Fitting a nanobody to a cytochrome c domain-containing protein

How does a binder cover a surface that is partly oily and partly polar? The site on this target, a cytochrome c domain-containing protein, presents tyrosine rings and small nonpolar residues on helical turns, bordered by loops bearing threonines and an aspartate. A binder has to bury the nonpolar parts while leaving polar groups with partners or access to water. All structures and binding effects here are computed, not measured.

Target sequence: MKIRISIVILGFIMMSSCDYHVIQQEVLPPIEQDVSFSTDVVPIFSAQECTNCHDGTNPATSLNLLPEAAYNSIIGSGYADTTDAAGSVIYYYPLPTGTHFKRYTSQQAQFVFTWIEQGALDN

Starting nanobody: QVQLVESGGGLVQSGDSLRLSCTASGRVDDLLVMGWYRQAPGKRRELVADIFSNGITVYADSVKGRFTISRDNTKDTVYLQMNSLKPEDTAVYYCNARDRYSFLQYWGKGTQVTVSS

The two are predicted to dock like this:
Amino acid sequence: MKIRISIVILGFIMMSSCDYHVIQQEVLPPIEQDVSFSTDVVPIFSAQECTNCHDGTNPATSLNLLPEAAYNSIIGSGYADTTDAAGSVIYYYPLPTGTHFKRYTSQQAQFVFTWIEQGALDN
Amino acid sequence: QVQLVESGGGLVQSGDSLRLSCTASGRVDDLLVMGWYRQAPGKRRELVADIFSNGITVYADSVKGRFTISRDNTKDTVYLQMNSLKPEDTAVYYCNARDRYSFLQYWGKGTQVTVSS
């Protein structure tokens, strides 16, 4: 009885894991160091041309990602949620698999995610 | 594992309104973003509007002020109210949903909206 139940449960669990989680898991190693907003995150916005539209002059958006404005704009918009880094707009919307015009590389997205998880500090 | 079913498309005249709806079924608990995209013949699929589960919305510039996205999380349904329709709004409108924890997206089959001049 116990051996048969264990075999069935293990087989079912393994099939479920193989079908779903393995396909979409991360391909990049975790960032283990402290992420600086000013030196690690802010440069992403110019490098990916986010600041071409998010520069404080575009009436289509209130988000301003120029270095001097970016922190207050992200926080003031509610776009970095330290209780839900994965659901934060500043992380999720420009993901490489997303639909936004300008997107992060996978590594840049991981820096943004990690910055939010570490408290979205003005550091 | 998520199915999206659109409704509400049709043929209308310039200046008219339409309301699209899209109901999600299956494993819907982790759908962070639901939205509407459109594709006109010979063009790429483009964003119309997205809505996050917390209510934050994003609109394409071409539809701001005319279209309104809303979401009823108790029915797992997203709506697009389309007012002041123009011939350039003619397209197949697709419902989209994106999972919180993966890169998986789900697409509906689409509903045709045709705006005659």

Numbering is sequential along each chain and follows no antibody scheme. Substitutions are always in the nanobody, whose binding loops are CDR1, CDR2 and CDR3. Each mutant is made from and compared with the template, the best design so far.

Problem: Ile56 in CDR2 rests against target Tyr79 and Val89, and Arg98 in CDR3 against target Tyr92. What does Ile56Lys + Arg98Ala do?

Solution: The mutant scores below the template and has no reliable modelled pose. Either a charge beside nonpolar groups or the loss of arginine's long side chain could be responsible.

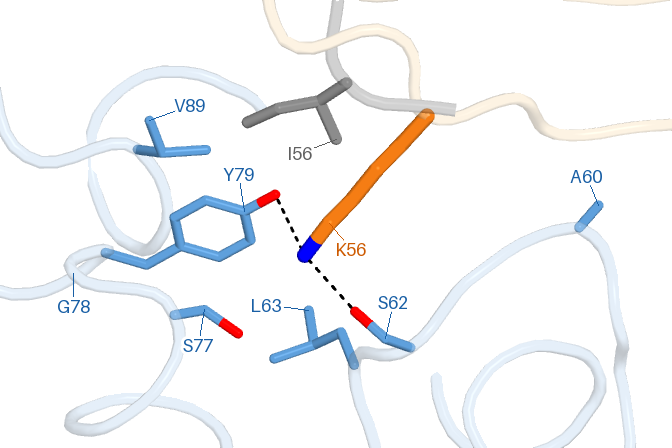
Ile56Lys near target Tyr79 and Val89, with the old side chain gray, the new one orange and target residues blue. Only one of the repeated predictions is pictured each time, with dashes for its possible hydrogen bonds; the text counts only contacts that most of the models share.

Problem: Leu32 in CDR1 touches target Gly87 and Tyr92. How does Leu32Phe fare?

Solution: Predicted affinity decreases, and the new contacts are uncertain. A rigid ring may fit this spot less well than a branched leucine.

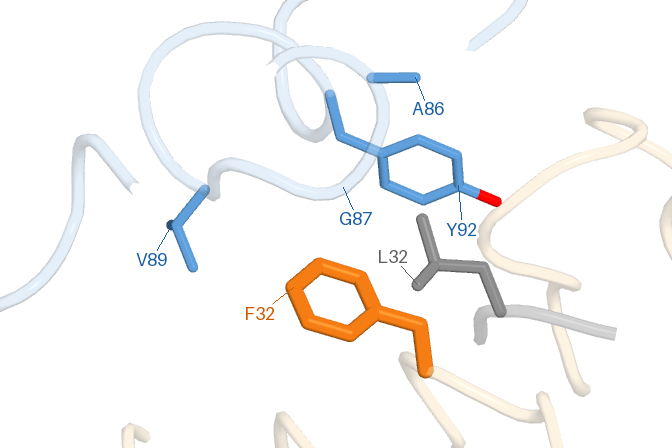
Leu32Phe beside target Gly87 and Tyr92.

Problem: Phe52 in CDR2 lies against target Val89, Tyr92 and Tyr93. What happens when Phe52Tyr adds a hydroxyl?

Solution: It underperforms in silico, without a dependable pose. The patch may be closely matched to phenylalanine, leaving no room or partner for a hydroxyl.

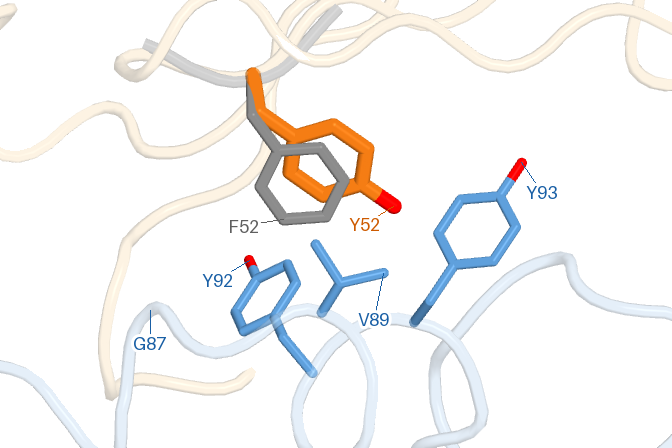
Phe52Tyr laid onto the template's pose, with target Val89, Tyr92 and Tyr93.

Problem: Asp50 in CDR2 touches target Tyr93 and hydrogen-bonds to it. What follows from Asp50Glu?

Solution: Predicted affinity falls, and the complex cannot be placed with confidence. The charge is unchanged, which suggests that side-chain length matters.

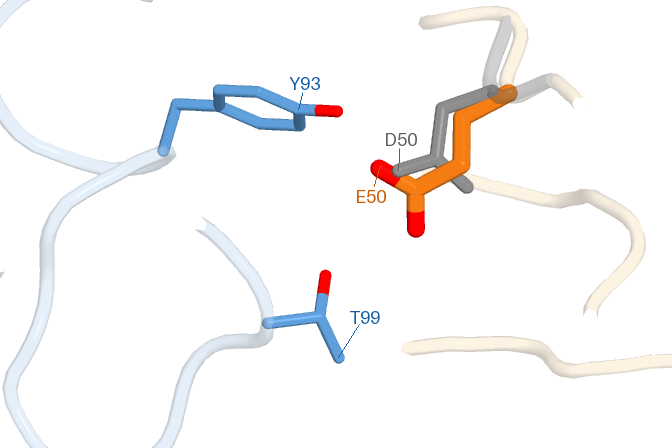
Asp50Glu overlaid on the template's pose, near target Tyr93 and Thr99.

Problem: Val33 in CDR1 contacts target Tyr92. How does Val33Tyr compare?

Solution: This mutant scores lower, with no clear binding arrangement. Two tyrosines can stack, but there may be too little space here.

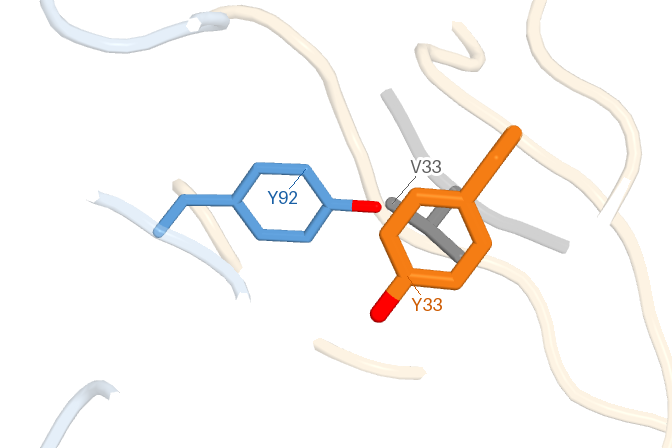
Val33Tyr next to target Tyr92.

Problem: Phe52Met puts a flexible chain where the ring meets target Val89, Tyr92 and Tyr93. What is the effect?

Solution: Predicted affinity drops. Methionine's contacts are unresolved, but nonpolar character alone seems insufficient without phenylalanine's shape.

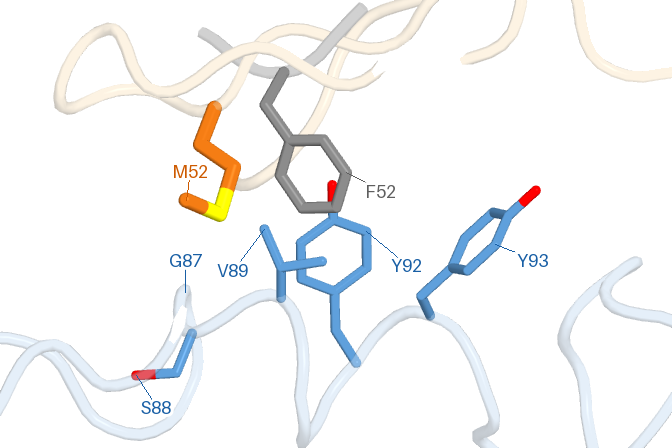
Phe52Met among target Val89, Tyr92 and Tyr93.

Problem: Arg100 in CDR3 forms a salt bridge with target Asp84. What does Arg100Ile do?

Solution: The mutant underperforms in silico and yields no trustworthy pose. Isoleucine cannot pair with a carboxylate, which probably explains the loss.

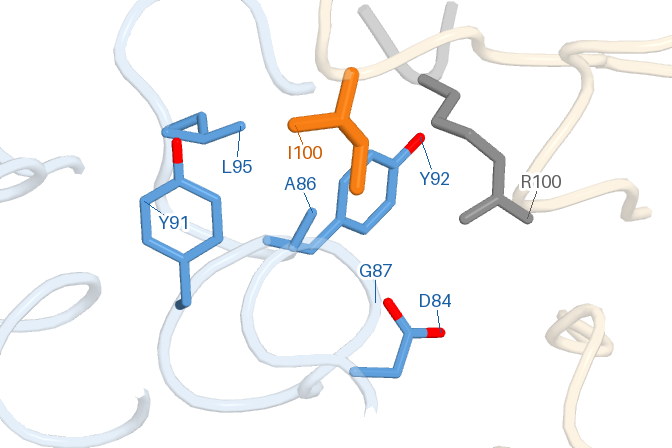
Arg100Ile near target Asp84 and Tyr92.

Problem: Ile56 contacts target Tyr79 and Val89. How does the unbranched side chain of Ile56Met perform?

Solution: It scores below the template, and its placement is uncertain. Methionine, like the earlier lysine, is long and flexible, so a compact branched residue may suit this position.

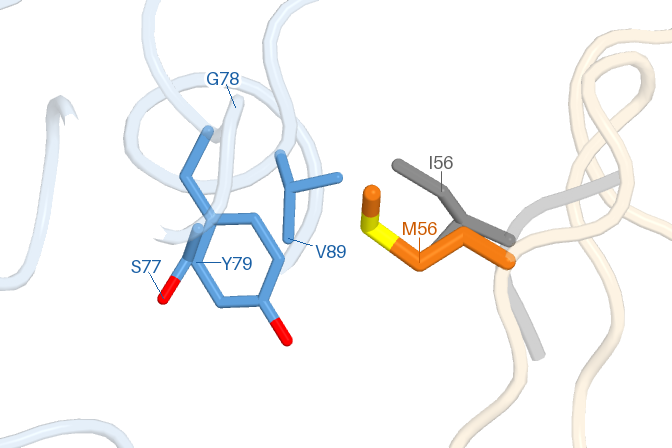
Ile56Met beside target Tyr79 and Val89.

Problem: Phe52Trp enlarges the ring facing target Val89, Tyr92 and Tyr93. Which way does the prediction move?

Solution: Predicted affinity decreases, with no settled pose. Together with tyrosine and methionine, this points to a preference for phenylalanine's particular size and shape.

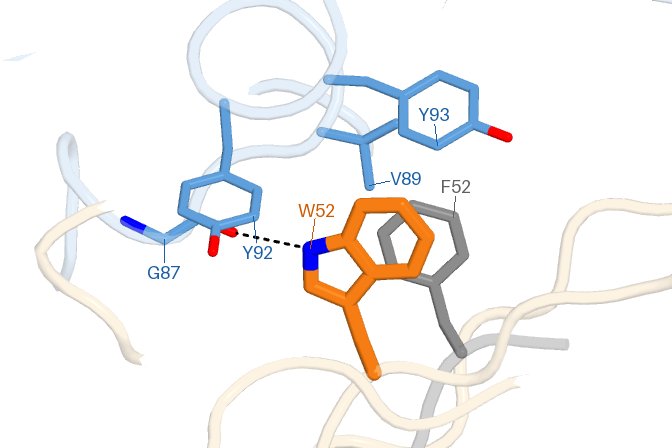
Phe52Trp with target Val89, Tyr92 and Tyr93.

Problem: Asp50 bonds to target Tyr93, while Phe52 covers target Val89, Tyr92 and Tyr93. What comes of Asp50Glu + Phe52Glu?

Solution: The pair underperforms in silico, and its contacts cannot be assigned. Asp50Glu is already unfavorable alone, and a second carboxylate facing a nonpolar patch is unlikely to compensate.

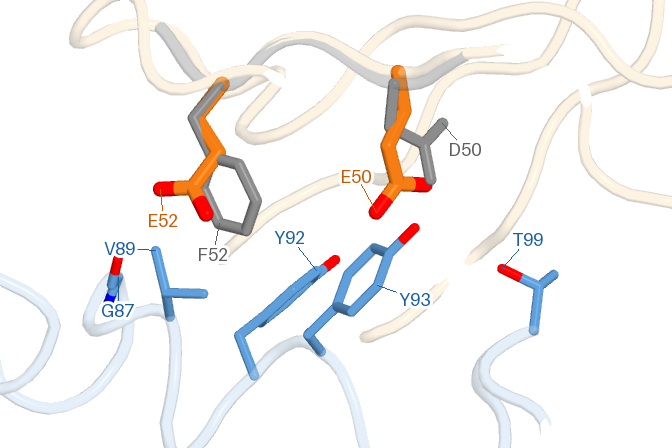
Asp50Glu + Phe52Glu laid onto the template's pose, with target Val89, Tyr92, Tyr93 and Thr99.

Problem: Leu104 in CDR3 has no consistent contact with the target. What does Leu104Glu do?

Solution: It scores lower and lacks a reliable pose. Target contacts do not explain this result.

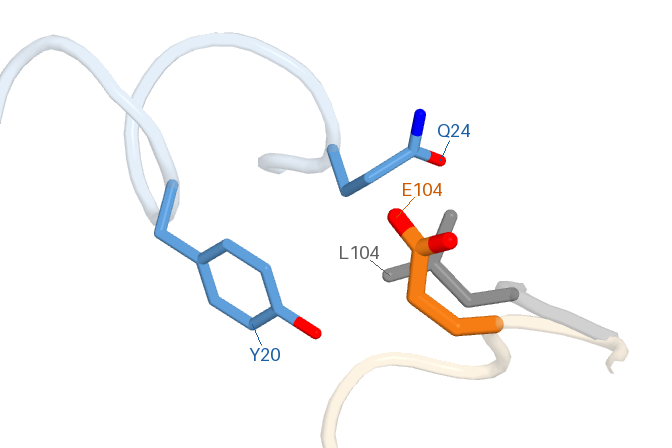
Leu104Glu overlaid on the template's pose, near target Tyr20 and Gln24.

Problem: Leu104Ile keeps that same noncontacting position nonpolar but moves the branch point. How does it fare?

Solution: Predicted affinity again declines, and the docking is uncertain. Leucine may support the loop's own shape, although the contacts offer no evidence for this.

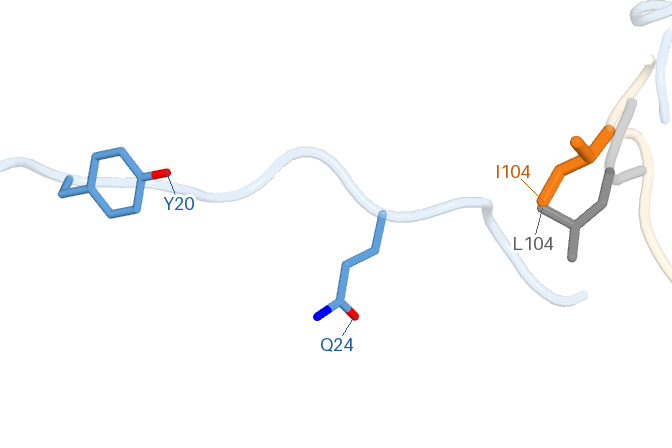
Leu104Ile near target Tyr20 and Gln24.

Problem: Val58 in CDR2 rests on target Tyr93. What happens when Val58Ile adds a carbon?

Solution: The mutant scores above the template and replaces it, so Val58Ile is carried forward. Ile58 still meets target Tyr93, while nanobody Asp61 gains contact with target Ala60, and nanobody Phe103 with target Tyr92. The extra carbon may fill space and subtly reseat the binder.

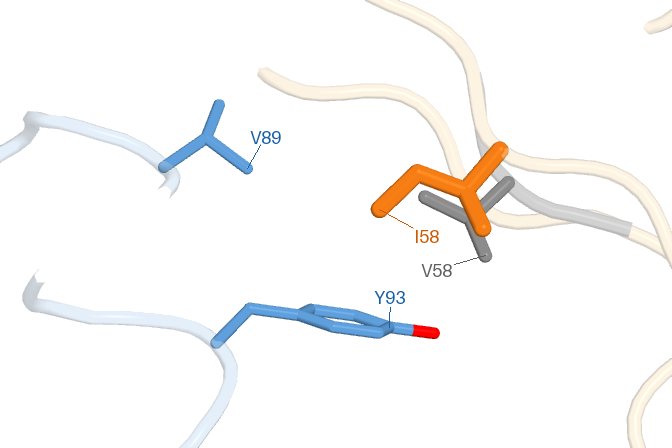
Val58Ile beside target Val89 and Tyr93.

Problem: Asp50 hydrogen-bonds to target Tyr93. What is the effect of Asp50Asn, similar in size but neutral?

Solution: Predicted affinity decreases sharply, and no convincing pose emerges. Since glutamate also underperforms, the bond probably depends on both aspartate's charge and its short reach.

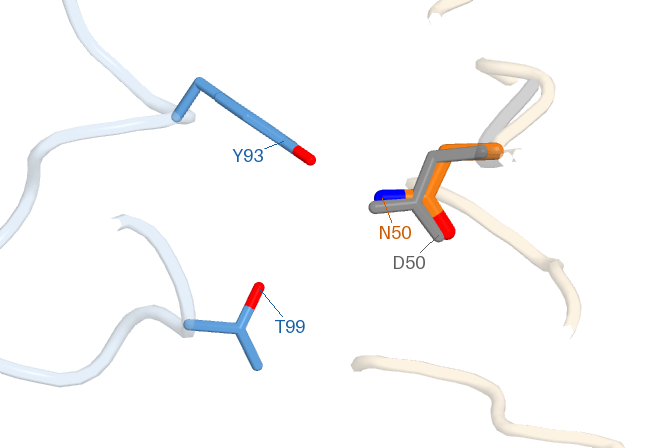
Asp50Asn laid onto the template's pose, with target Tyr93 and Thr99.

Problem: Leu32 touches target Gly87 and Tyr92, and Phe52 touches target Val89, Tyr92 and Tyr93. How does shrinking both with Leu32Val + Phe52Ser turn out?

Solution: It scores far below the template, with its binding geometry unresolved. Lost packing around target Tyr92 is a plausible cause, though neither substitution can be singled out.

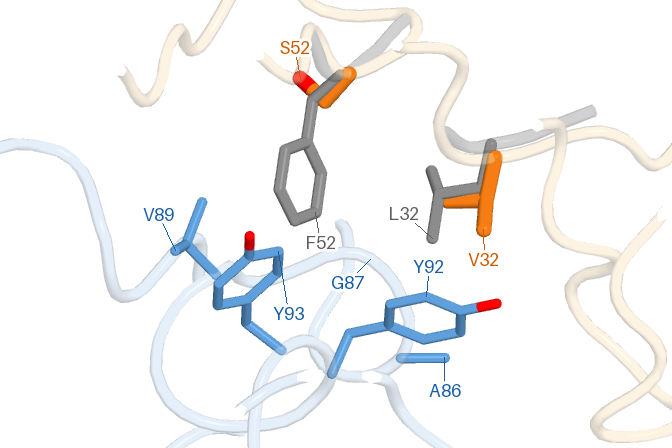
Leu32Val + Phe52Ser overlaid on the template's pose, near target Gly87, Val89, Tyr92 and Tyr93.

Problem: Asn54 in CDR2 makes no lasting target contact, whereas Phe103 in CDR3 lies against target Gln25, Tyr92, Leu95 and Thr97. What does Asn54Ser + Phe103Thr do?

Solution: It outperforms the template in silico, and both substitutions are kept. Ser54 also lacks a lasting contact, and Thr103 only grazes target Gln25 and Thr97. A small polar residue may suit those polar neighbors, but the contacts do not clearly explain the gain, and either substitution could contribute.

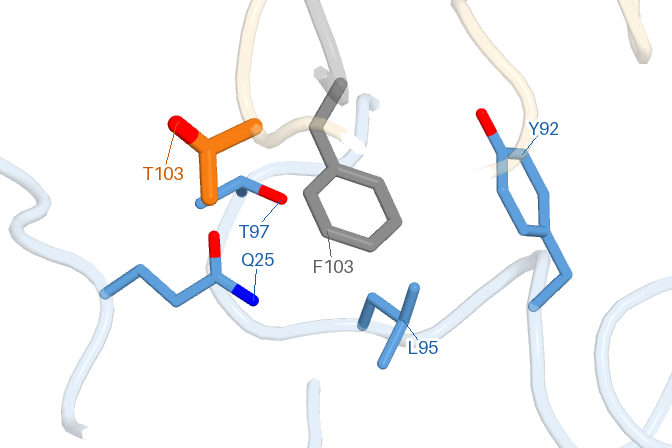
Phe103Thr with target Gln25, Tyr92, Leu95 and Thr97.

Problem: Ser102 in CDR3 has no regular partner on the target. How does Ser102Thr compare?

Solution: Predicted affinity increases, and this mutant becomes the template. Thr102 just brushes target Gln25. So light a contact explains little, and the added methyl may instead steady the loop.

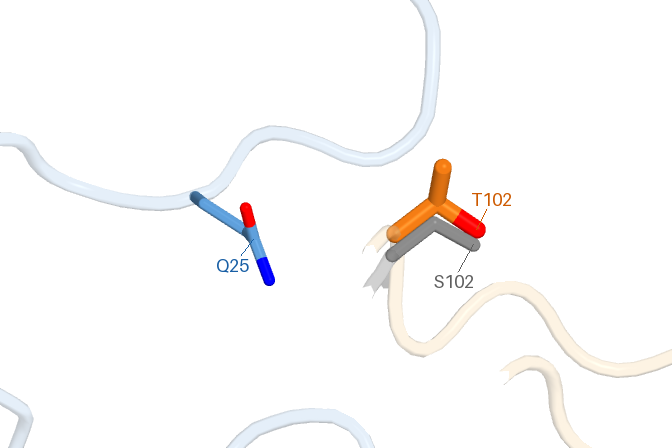
Ser102Thr next to target Gln25.

Problem: Ile58 contacts target Tyr93, while Arg98 lies along target Tyr92 and now hydrogen-bonds to its backbone. What follows from Ile58Thr + Arg98Ser?

Solution: The mutant underperforms by a wide margin in silico and cannot be positioned reliably. Threonine offers less nonpolar surface and serine lacks arginine's reach, so the hold on either tyrosine may suffer.

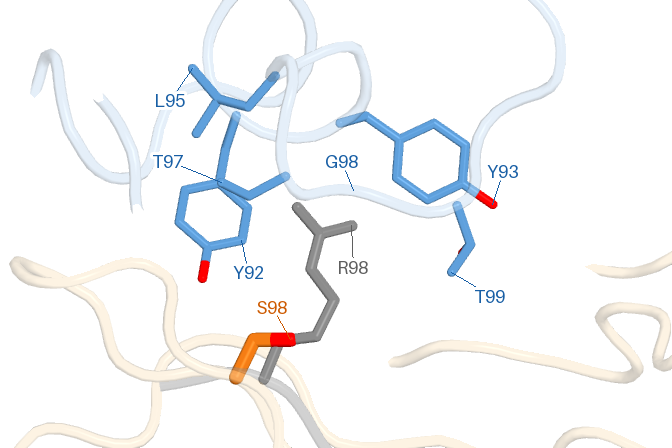
Arg98Ser near target Tyr92, Tyr93 and Thr97.

Problem: Arg100 still pairs with target Asp84. What does Arg100Leu do to this template?

Solution: Predicted affinity falls steeply, leaving no dependable pose. As with isoleucine, the likely cause is the missing salt bridge.

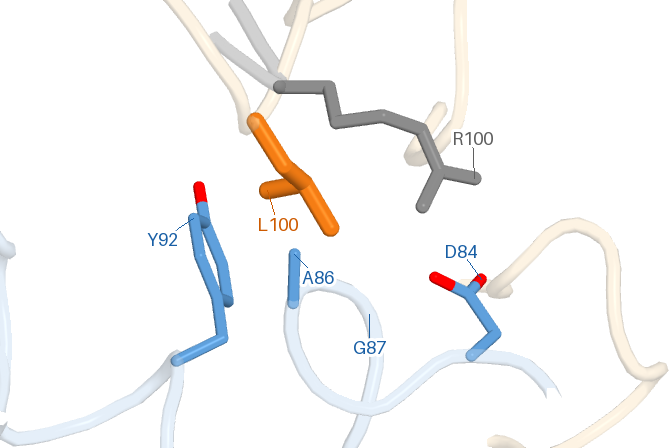
Arg100Leu near target Asp84 and Tyr92.

The best design overall is Asn54Ser + Val58Ile + Ser102Thr + Phe103Thr. It scores far above the starting nanobody, and its interface is predicted with confidence.

Final nanobody: QVQLVESGGGLVQSGDSLRLSCTASGRVDDLLVMGWYRQAPGKRRELVADIFSSGITIYADSVKGRFTISRDNTKDTVYLQMNSLKPEDTAVYYCNARDRYTTLQYWGKGTQVTVSS

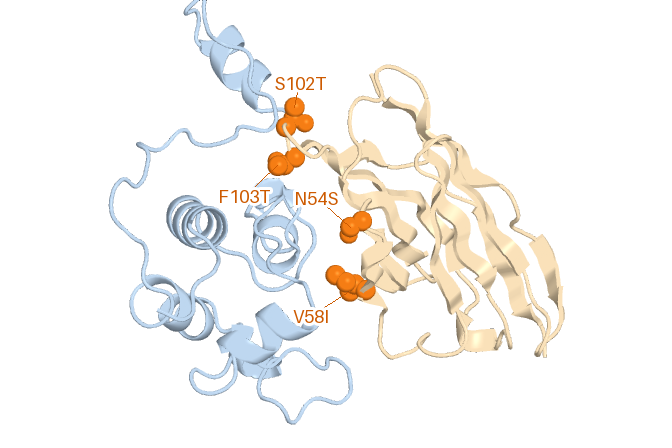
The whole final complex, with the target pale blue, the nanobody pale orange and side chains that differ from the start as orange spheres.

The predictions favor a binder that closely surrounds target Tyr92 and Tyr93. Nanobody Leu32, Val33 and Arg98 pack against the first, Asp50 and Ile58 against the second, and Phe52 spans both while joining Ile56 on target Val89. The preferred side chains are branched and nonpolar at 32, 33, 56 and 58, phenylalanine at 52, and a short carboxylate at 50. Arginine at 100 supplies the charge opposite target Asp84. Arginine at 98 also appears useful, although it is never changed alone.

Around this core, the final model favors polar contacts. Nanobody Tyr37 hydrogen-bonds to target Thr99, Lys64 to the backbone of target Ala60, Asp99 through its backbone to target Tyr92, and Thr103 and Gln105 to target Thr97. Threonine is favored at 102, as is Ser54 together with Thr103. The predictions argue against large rings at 32 or 33, flexible chains at 56, lengthening or neutralizing Asp50, nonpolar replacements for Arg100, and changing Phe52 or Leu104, even conservatively.